# Nanobody Mutants Against an Addiction Module Antitoxin

Target, the addiction module antitoxin from Tolypothrichaceae (possibly one domain of it): MTESGPLALRITKSARKDLIDLLFKFFKQVMTKILLLPENPRPQDYKQLKGYSGVYRVNSGEYRILYTILEDAIEVFRVGKRNDDEVYENL

Starting binder, a nanobody of 115 residues: QVQLQESGGGLVQAGGSLRLSCAVSGITFSTYFMYWYRQAPGKQRELVAIIAFNGVTLYADSAKGRFTISRDNTKNTVYLQMDNLKPEDTAVYYCNAWNLSGDYWGQGTQVTVSS

The predicted pose of the binder on its target:
Amino acid sequence: MTESGPLALRITKSARKDLIDLLFKFFKQVMTKILLLPENPRPQDYKQLKGYSGVYRVNSGEYRILYTILEDAIEVFRVGKRNDDEVYENL
Amino acid sequence: QVQLQESGGGLVQAGGSLRLSCAVSGITFSTYFMYWYRQAPGKQRELVAIIAFNGVTLYADSAKGRFTISRDNTKNTVYLQMDNLKPEDTAVYYCNAWNLSGDYWGQGTQVTVSS
Repeated sequence: MTESGPLALRITKSARKDLIDLLFKFFKQVMTKILLLPENPRPQDYKQLKGYSGVYRVNSGEYRILYTILEDAIEVFRVGKRNDDEVYENL
Repeated sequence: QVQLQESGGGLVQAGGSLRLSCAVSGITFSTYFMYWYRQAPGKQRELVAIIAFNGVTLYADSAKGRFTISRDNTKNTVYLQMDNLKPEDTAVYYCNAWNLSGDYWGQGTQVTVSS
């Protein structure tokens, strides 16, 4: 282990399902945001989710990416449309 | 002109290994996300692996633990090391370079795994 890397990236089963359900062109845009989080866990558009300590979100177009920042990892647990109550389901 | 040239495919017996390469020219390689996709006959093209310019990787479940994506920004090349190959890995493998400025694909390289 000769280099210091970014935080590990973990994507939960539910987030993987959310990603599979995306239209092809939005998948790459959403994945771009996700893959940059380990290097920059708090990008300029991040916000803490109101009412949920330690839960953060960033946007990719009309999609919202929900994640937590752990000591050694970023964990993405939901992806959904910004105004869709489904993205907040089972938080 | 943007060119993505895959190589390293071929015929291999089950349990064997192959290393695919994709040499890229005509773009600023270090700013692109690199993807490997594959497509078997009669099936939809599917993601195999992604490597971001910052080194973060992601694998499809079918590839995890057996395949390794890597990149060498000094050679403008992305690799896919494929170990413990199975007949269901038989497909044309495509290299893809993507960022907000462009979306470029190689012509593909055939991988055939015999039992």

Nothing here has been tested at the bench: the structures, and every effect on binding, are a model's predictions. Residues are numbered sequentially along each chain.

1. The starting design is the first reference. In its CDR2, L58 packs against target residues I11 and M31. In CDR3, N96 hydrogen-bonds to target K28, while W98 lies against target K28, Q29 and T32. What happens when L58Y, N96L and W98Y are made together? Result: a large predicted gain, and this mutant becomes the reference. Y58 keeps I11 and M31 and adds target R16, and the backbone of neighboring Y59 now hydrogen-bonds to R16. L96 makes only marginal contact with target F24 and K28, Y98 keeps K28 alone, and binder Y37 loses its contact with K28. A likely contribution is that tyrosine, both aromatic and polar, suits a site where greasy residues adjoin a charged one, but the three mutations arrive together and none can be credited alone.

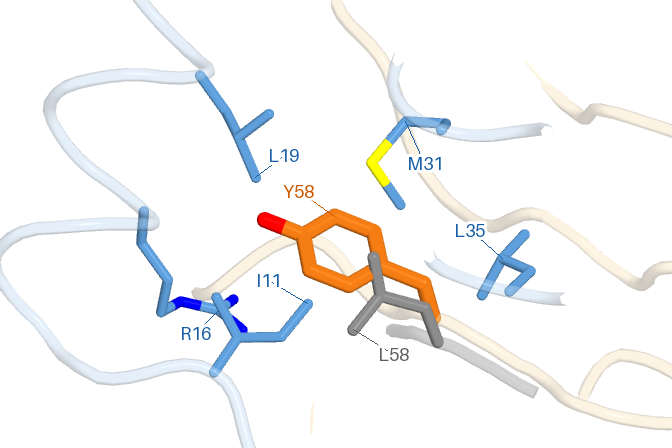
Close-up of L58Y, with the old side chain in gray, the new one in orange and target residues I11, R16, L19, M31 and L35 in blue. Here and below, any dashes link polar atoms that lie close in one sampled model; the description keeps to bonds found in a majority of the models.

2. N54, in CDR2, hydrogen-bonds to target E39. The next mutation, N54S, puts a shorter polar side chain there. Does the mutant suffer for it? Result: no, there is a plain predicted gain, and S54 is carried forward in the new reference. The hydrogen bond is no longer seen, and S54 simply rests against E39. The contacts do not explain why this should be an improvement; they show only that the modelled hydrogen bond is not essential.

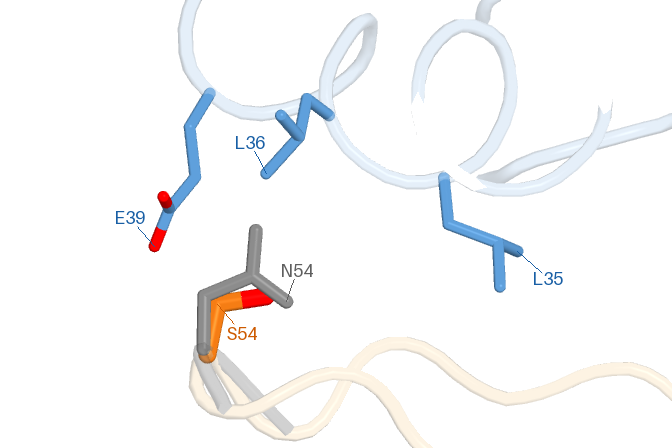
Close-up of N54S, with target residues L35, L36 and E39.

3. Y98, in CDR3, has its aromatic ring against target K28. Y98Q keeps a polar side chain but removes the ring. Is polarity enough at this position? Result: a large predicted loss, so the reference keeps Y98. The model finds no placement of this mutant that can be trusted, which leaves no new contacts to read. A reasonable inference is that the aromatic ring matters beside the lysine, and glutamine cannot supply one.

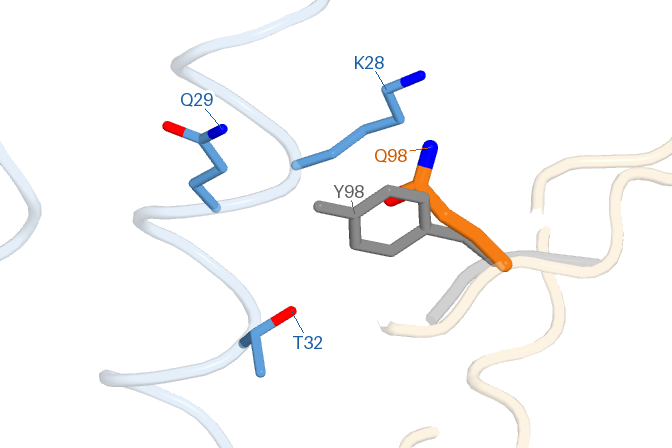
Close-up of Y98Q, laid onto the earlier design's pose, with target residues K28, Q29 and T32.

4. Y58, in CDR2, touches target I11, R16 and M31. Y58I retains a greasy side chain but gives up both the ring and the hydroxyl. Can isoleucine do the same work? Result: it appears not, as the predicted loss is large and Y58 stays. The binding pose becomes unreliable, so the contacts of I58 are unknown. Isoleucine could still suit I11 and M31, but it probably offers less to charged R16.

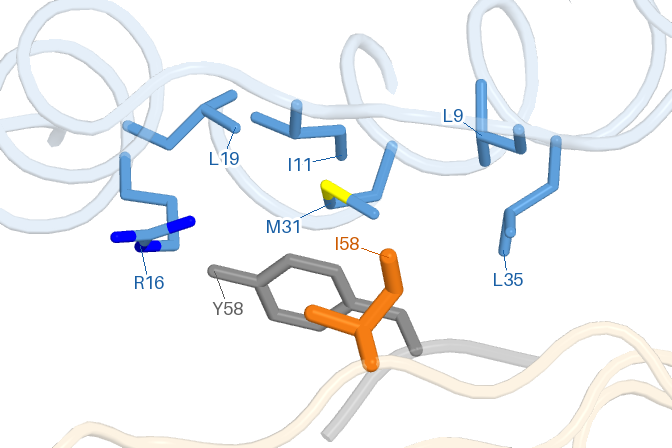
Close-up of Y58I, with target residues L9, I11, R16, L19, M31 and L35.

5. Three mutations now come together. Y35F, in CDR1, removes a hydroxyl from a residue that packs on target K28; L96I, in CDR3, reshapes a greasy side chain lying against target F24; and Y98W, also in CDR3, places a larger ring system where Y98 meets K28. How does the mutant compare with the reference? Result: a large predicted loss, and none of the three is kept. Here the model does give contacts, but in a shifted pose. F35 moves to target F24 and F27, I96 stays on F24, and W98 reaches F27, K28, M31 and L35. Elsewhere, binder L47 gains I20 and D61 forms a salt bridge with K17, while F33 gains M31 but leaves T32, L35 and L36. The lost F33 contacts may be part of the cost, though the trial cannot say which mutation causes the shift.

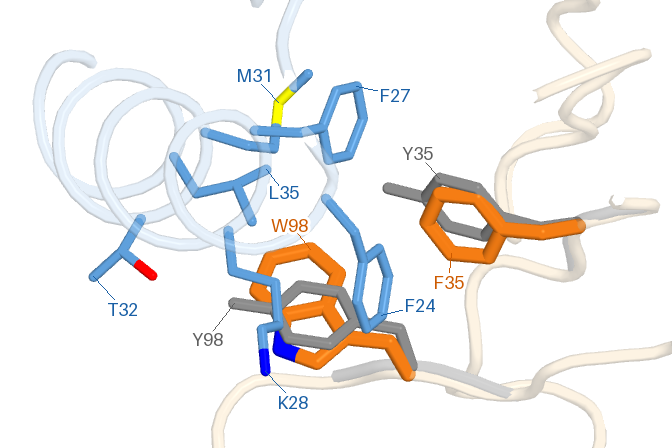
Close-up of Y98W and Y35F, with the old binder laid onto the new pose and target residues F24, F27, K28, M31, T32 and L35.

6. In CDR2, I50 sits against target F27, M31 and L35, and T57 lies at the edge of L9 and L35. In CDR3, D103 forms a salt bridge with target K28. The mutant combines I50Y, T57M and D103E, the last preserving the negative charge. Does the interface accommodate all three? Result: a large predicted loss; the reference is unchanged. No dependable pose emerges. The added bulk of Y50 could be hard to fit among three greasy neighbors, but M57 and E103 are equally open to suspicion.

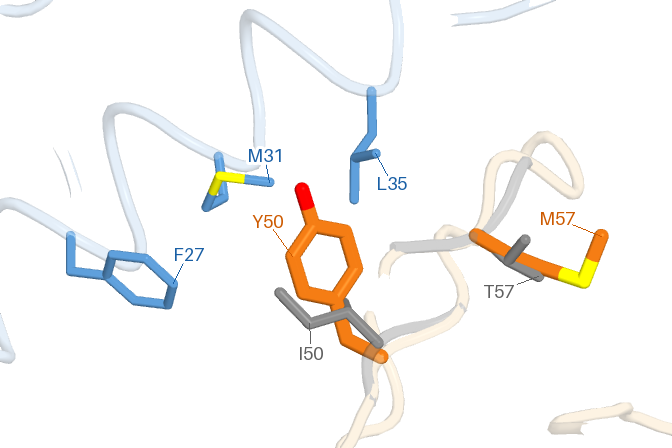
Close-up of I50Y and T57M, laid onto the earlier design's pose, with target residues F27, M31 and L35.

7. F33, in CDR1, packs against target T32, L35 and L36. F33A cuts the side chain back to a single methyl group. How much does the interface depend on that ring? Result: heavily, by this prediction, since the loss is large and F33 remains. The model can no longer place the binder with confidence. The likely reason is lost greasy surface, as alanine is too small to replace what phenylalanine covers.

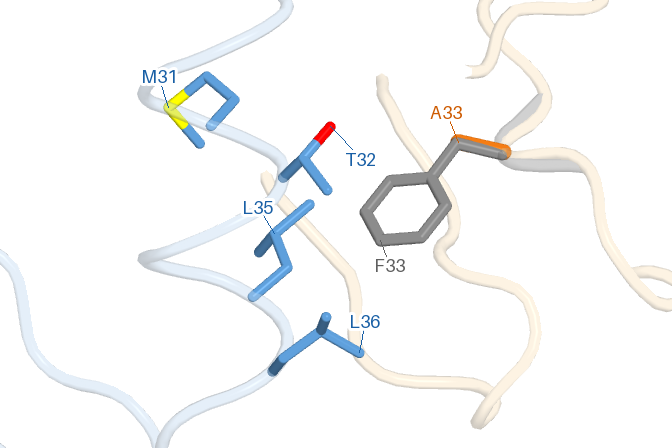
Close-up of F33A, laid onto the earlier design's pose, with target residues M31, T32, L35 and L36.

8. Back at CDR2 residue 58, Y58K exchanges the tyrosine that touches target I11, R16 and M31 for a long, positively charged side chain. Does a lysine fit this mixed surrounding? Result: the predicted loss is large, and the reference still carries Y58. No pose is firm enough to show where K58 goes. Its charge matches that of R16, so repulsion is a plausible cause, along with the loss of the ring.

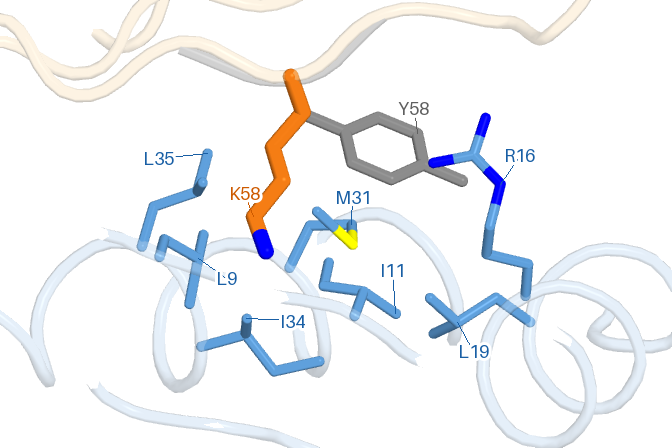
Close-up of Y58K, laid onto the earlier design's pose, with target residues L9, I11, R16, L19, M31, I34 and L35.

9. Y35, in CDR1, packs on target K28. Y35S keeps a hydroxyl but discards the aromatic ring. Which of the two features counts for more? Result: a large predicted loss, with Y35 retained. The modelled complex loses its definition, and S35 has no contacts that can be relied on. This points to the ring, or at least to the size of tyrosine, as the feature that serine fails to replace.

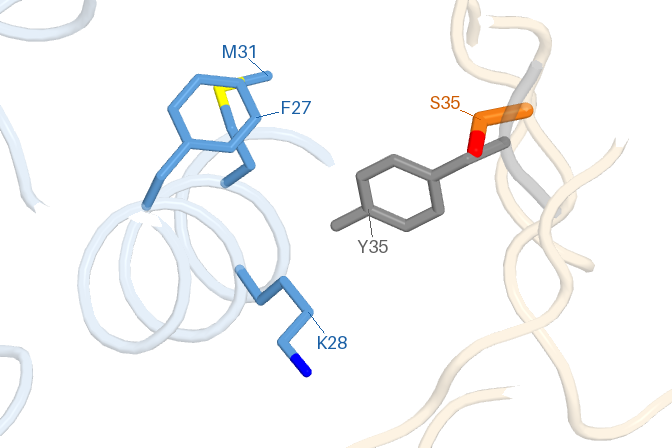
Close-up of Y35S, with target residues F27, K28 and M31.

10. This mutant joins Y35G in CDR1, Y59E in CDR2 and Y98D in CDR3. In the reference, Y35 and Y98 both pack on target K28, and the backbone of Y59 hydrogen-bonds to target R16. The mutations remove three aromatic rings and add two negative charges near positively charged target residues. Does the charge compensate? Result: no; the predicted loss is large and all three tyrosines stay. There is no credible pose to examine. Losing two rings beside K28 probably costs more than opposite charge returns, although the separate contributions cannot be divided.

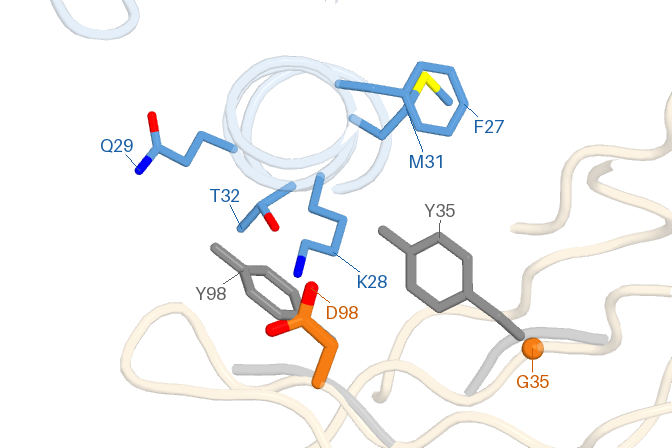
Close-up of Y98D and Y35G, laid onto the earlier design's pose, with target residues F27, K28, Q29, M31 and T32.

11. Y58E places a negative charge in CDR2 where Y58 touches target I11, R16 and M31. Might glutamate gain from being near R16? Result: that hope is not borne out, for the predicted loss is large and the reference stands. The model offers no settled arrangement for E58. Opposite charge alone seems insufficient, perhaps because glutamate is a poor partner for greasy I11 and M31.

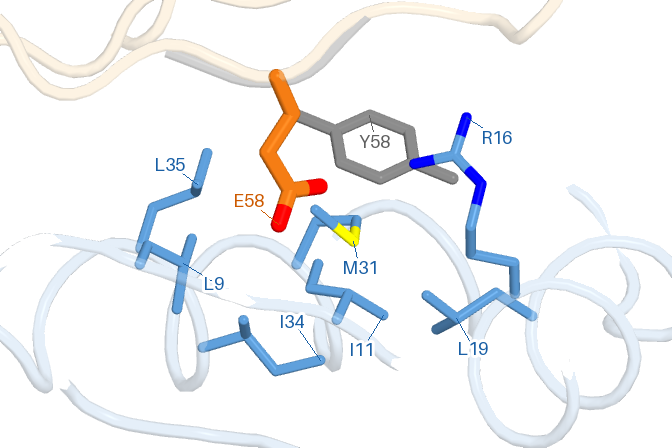
Close-up of Y58E, laid onto the earlier design's pose, with target residues L9, I11, R16, L19, M31, I34 and L35.

12. Y58R tries a longer, positively charged side chain at the same CDR2 position, again in place of the tyrosine on target I11, R16 and M31. Can its size make up for the missing ring? Result: a large predicted loss, so Y58 is kept. The mutant's pose is too uncertain to yield contacts. Like lysine, arginine brings a charge that should repel R16, and this is a plausible part of the loss.

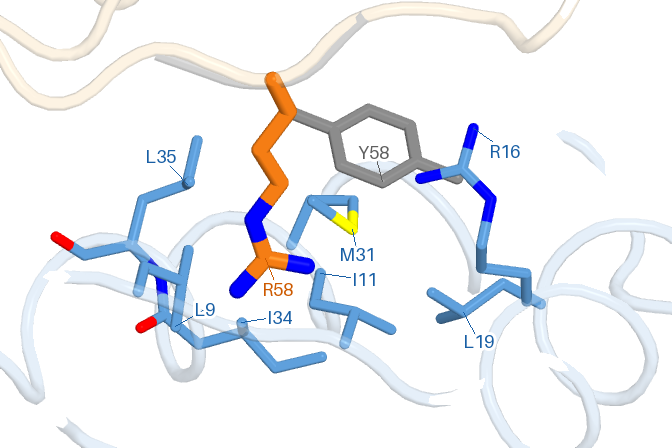
Close-up of Y58R, laid onto the earlier design's pose, with target residues L9, I11, R16, L19, M31, I34 and L35.

13. A52, in CDR2, only grazes target L35. A52I enlarges this small greasy side chain. Does it win more contact with the leucine? Result: the prediction is a large loss, and A52 remains in the reference. No convincing pose is found, so any new contact stays hypothetical. Isoleucine suits a greasy neighbor chemically, which makes its extra bulk the likelier problem.

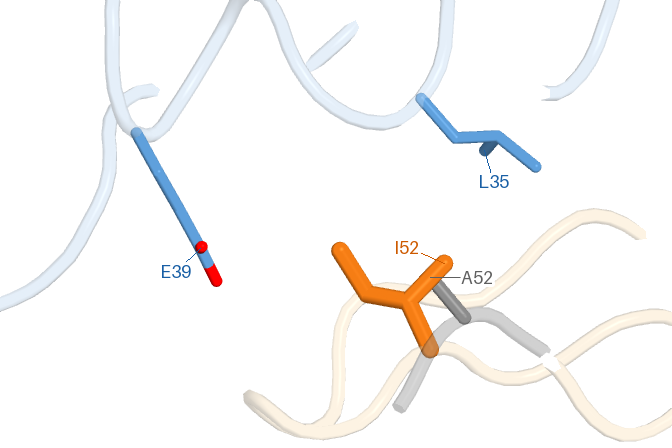
Close-up of A52I, with target residues L35 and E39.

14. Two CDR2 mutations, S54N and Y58L, restore residues of the starting design, and D103P in CDR3 is new. In the reference, S54 rests on target E39, Y58 touches I11, R16 and M31, and D103 forms a salt bridge with K28. Is the combination tolerated? Result: it suffers a large predicted loss, and the reference is unaltered. The model yields no usable pose. Proline cannot form the salt bridge to K28, which may contribute, but the two reversions are possible causes as well.

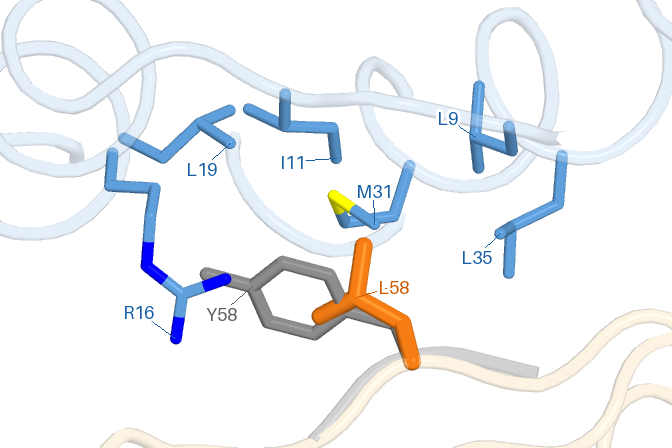
Close-up of Y58L, laid onto the earlier design's pose, with target residues L9, I11, R16, L19, M31 and L35.

15. A52V and S54A, both in CDR2, are combined with L96N in CDR3. A52 is at the margin of target L35, S54 rests on E39, and L96 packs on F24. The mutations add bulk, remove a hydroxyl and replace a greasy side chain with a polar one. What is the joint effect? Result: a large predicted loss, and nothing is carried forward. The binder's placement is not trustworthy. Asparagine is a weaker match than leucine for F24, a possible factor that this trial does not isolate.

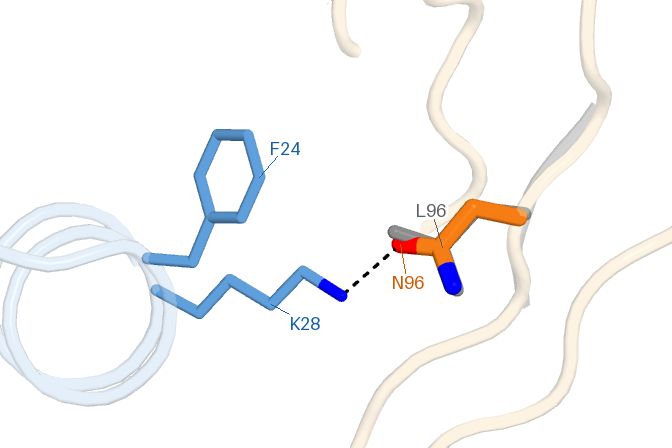
Close-up of L96N, with target residues F24 and K28.

16. I50W and Y59F in CDR2 are paired with D103K in CDR3. I50 packs on target F27, M31 and L35, the backbone of Y59 hydrogen-bonds to R16, and D103 forms a salt bridge with K28. How does the mutant fare? Result: the predicted loss is large, and the reference holds. Once more the contacts cannot be read with confidence. D103K sets a positive charge near K28 in place of a negative one, so repulsion is likely to hurt, but the other two mutations may also matter.

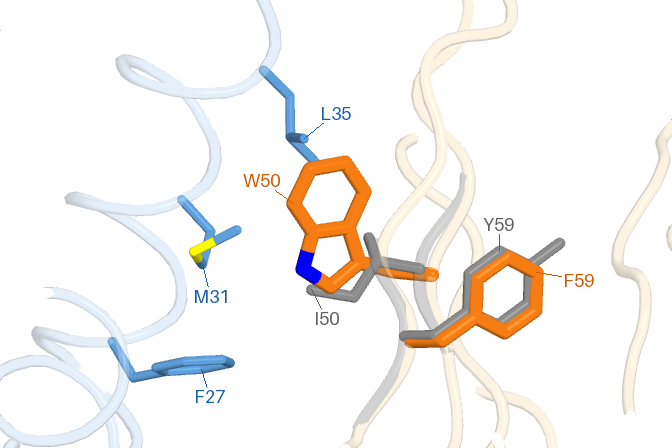
Close-up of I50W and Y59F, laid onto the earlier design's pose, with target residues F27, M31 and L35.

17. L100, in CDR3, has no steady contact with the target. L100E turns this greasy residue into a negatively charged one. Can a position away from the modelled contacts affect the outcome? Result: it can, with a plain predicted gain, and E100 joins the reference. The new side chain has no steady target contact either, so the contacts leave the improvement unexplained.

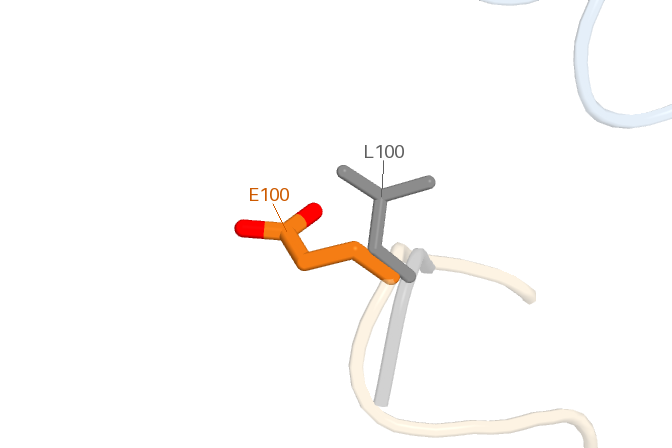
Close-up of L100E, where no target residue is close enough to be drawn.

18. L96, in CDR3, packs on target F24. L96W offers a much larger aromatic side chain to the same phenylalanine. Does more ring surface help? Result: a large predicted loss, and L96 stays. W96 does still pack on F24, but binder Y35 loses K28 and binder W105 loses F24. The greater size of tryptophan may disturb these neighbors, costing more than it brings.

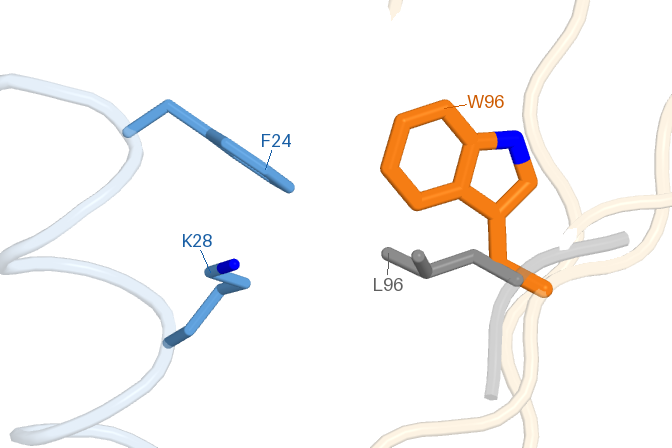
Close-up of L96W, with target residues F24 and K28.

The last reference is the best design overall, a large predicted gain over the start. It carries L58Y, N96L, W98Y, N54S and L100E.

Final binder: QVQLQESGGGLVQAGGSLRLSCAVSGITFSTYFMYWYRQAPGKQRELVAIIAFSGVTYYADSAKGRFTISRDNTKNTVYLQMDNLKPEDTAVYYCLAYNESGDYWGQGTQVTVSS

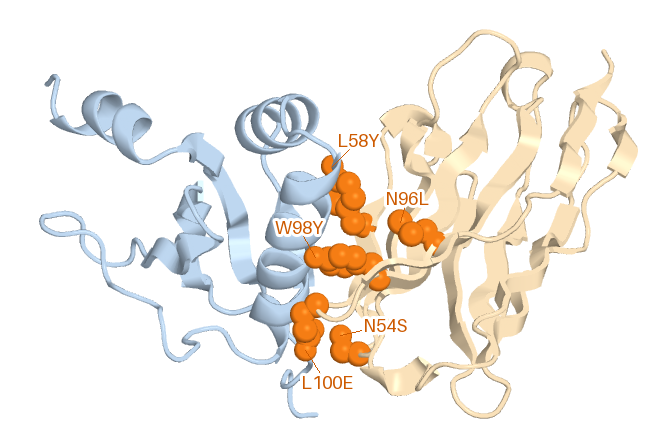
The whole final complex, with the target in pale blue, the binder in pale orange and the side chains that differ from the start as orange spheres.

What does this target want from a binder? The predictions favor a greasy center with aromatic and charged contacts around it. F33 is the clearest greasy anchor, covering target T32, L35 and L36, and shrinking it to alanine is heavily penalized. I50 fills the space by F27, M31 and L35; larger aromatic residues there appear only in losing combinations, so caution is advised rather than a firm rule. A52 should stay small, since isoleucine alone brings a large predicted loss.

Position 58 calls for tyrosine, which meets I11, M31 and R16 together. Isoleucine, lysine, glutamate and arginine each fail there alone, so neither grease nor charge by itself appears to be enough. Around K28, the predictions favor tyrosine at 35 and 98, where serine and glutamine respectively fail as single mutations. D103 supplies a salt bridge to the same lysine and is best left alone, though its replacements were tried only alongside other mutations.

At 96, a leucine of moderate size suits F24, while tryptophan is too costly. Serine at 54 is favored over asparagine, and glutamate at 100 over leucine, for reasons the contacts do not reveal. The main things to avoid are lost rings beside K28, extra bulk at 52 or 96, and positive charge at 58 near R16.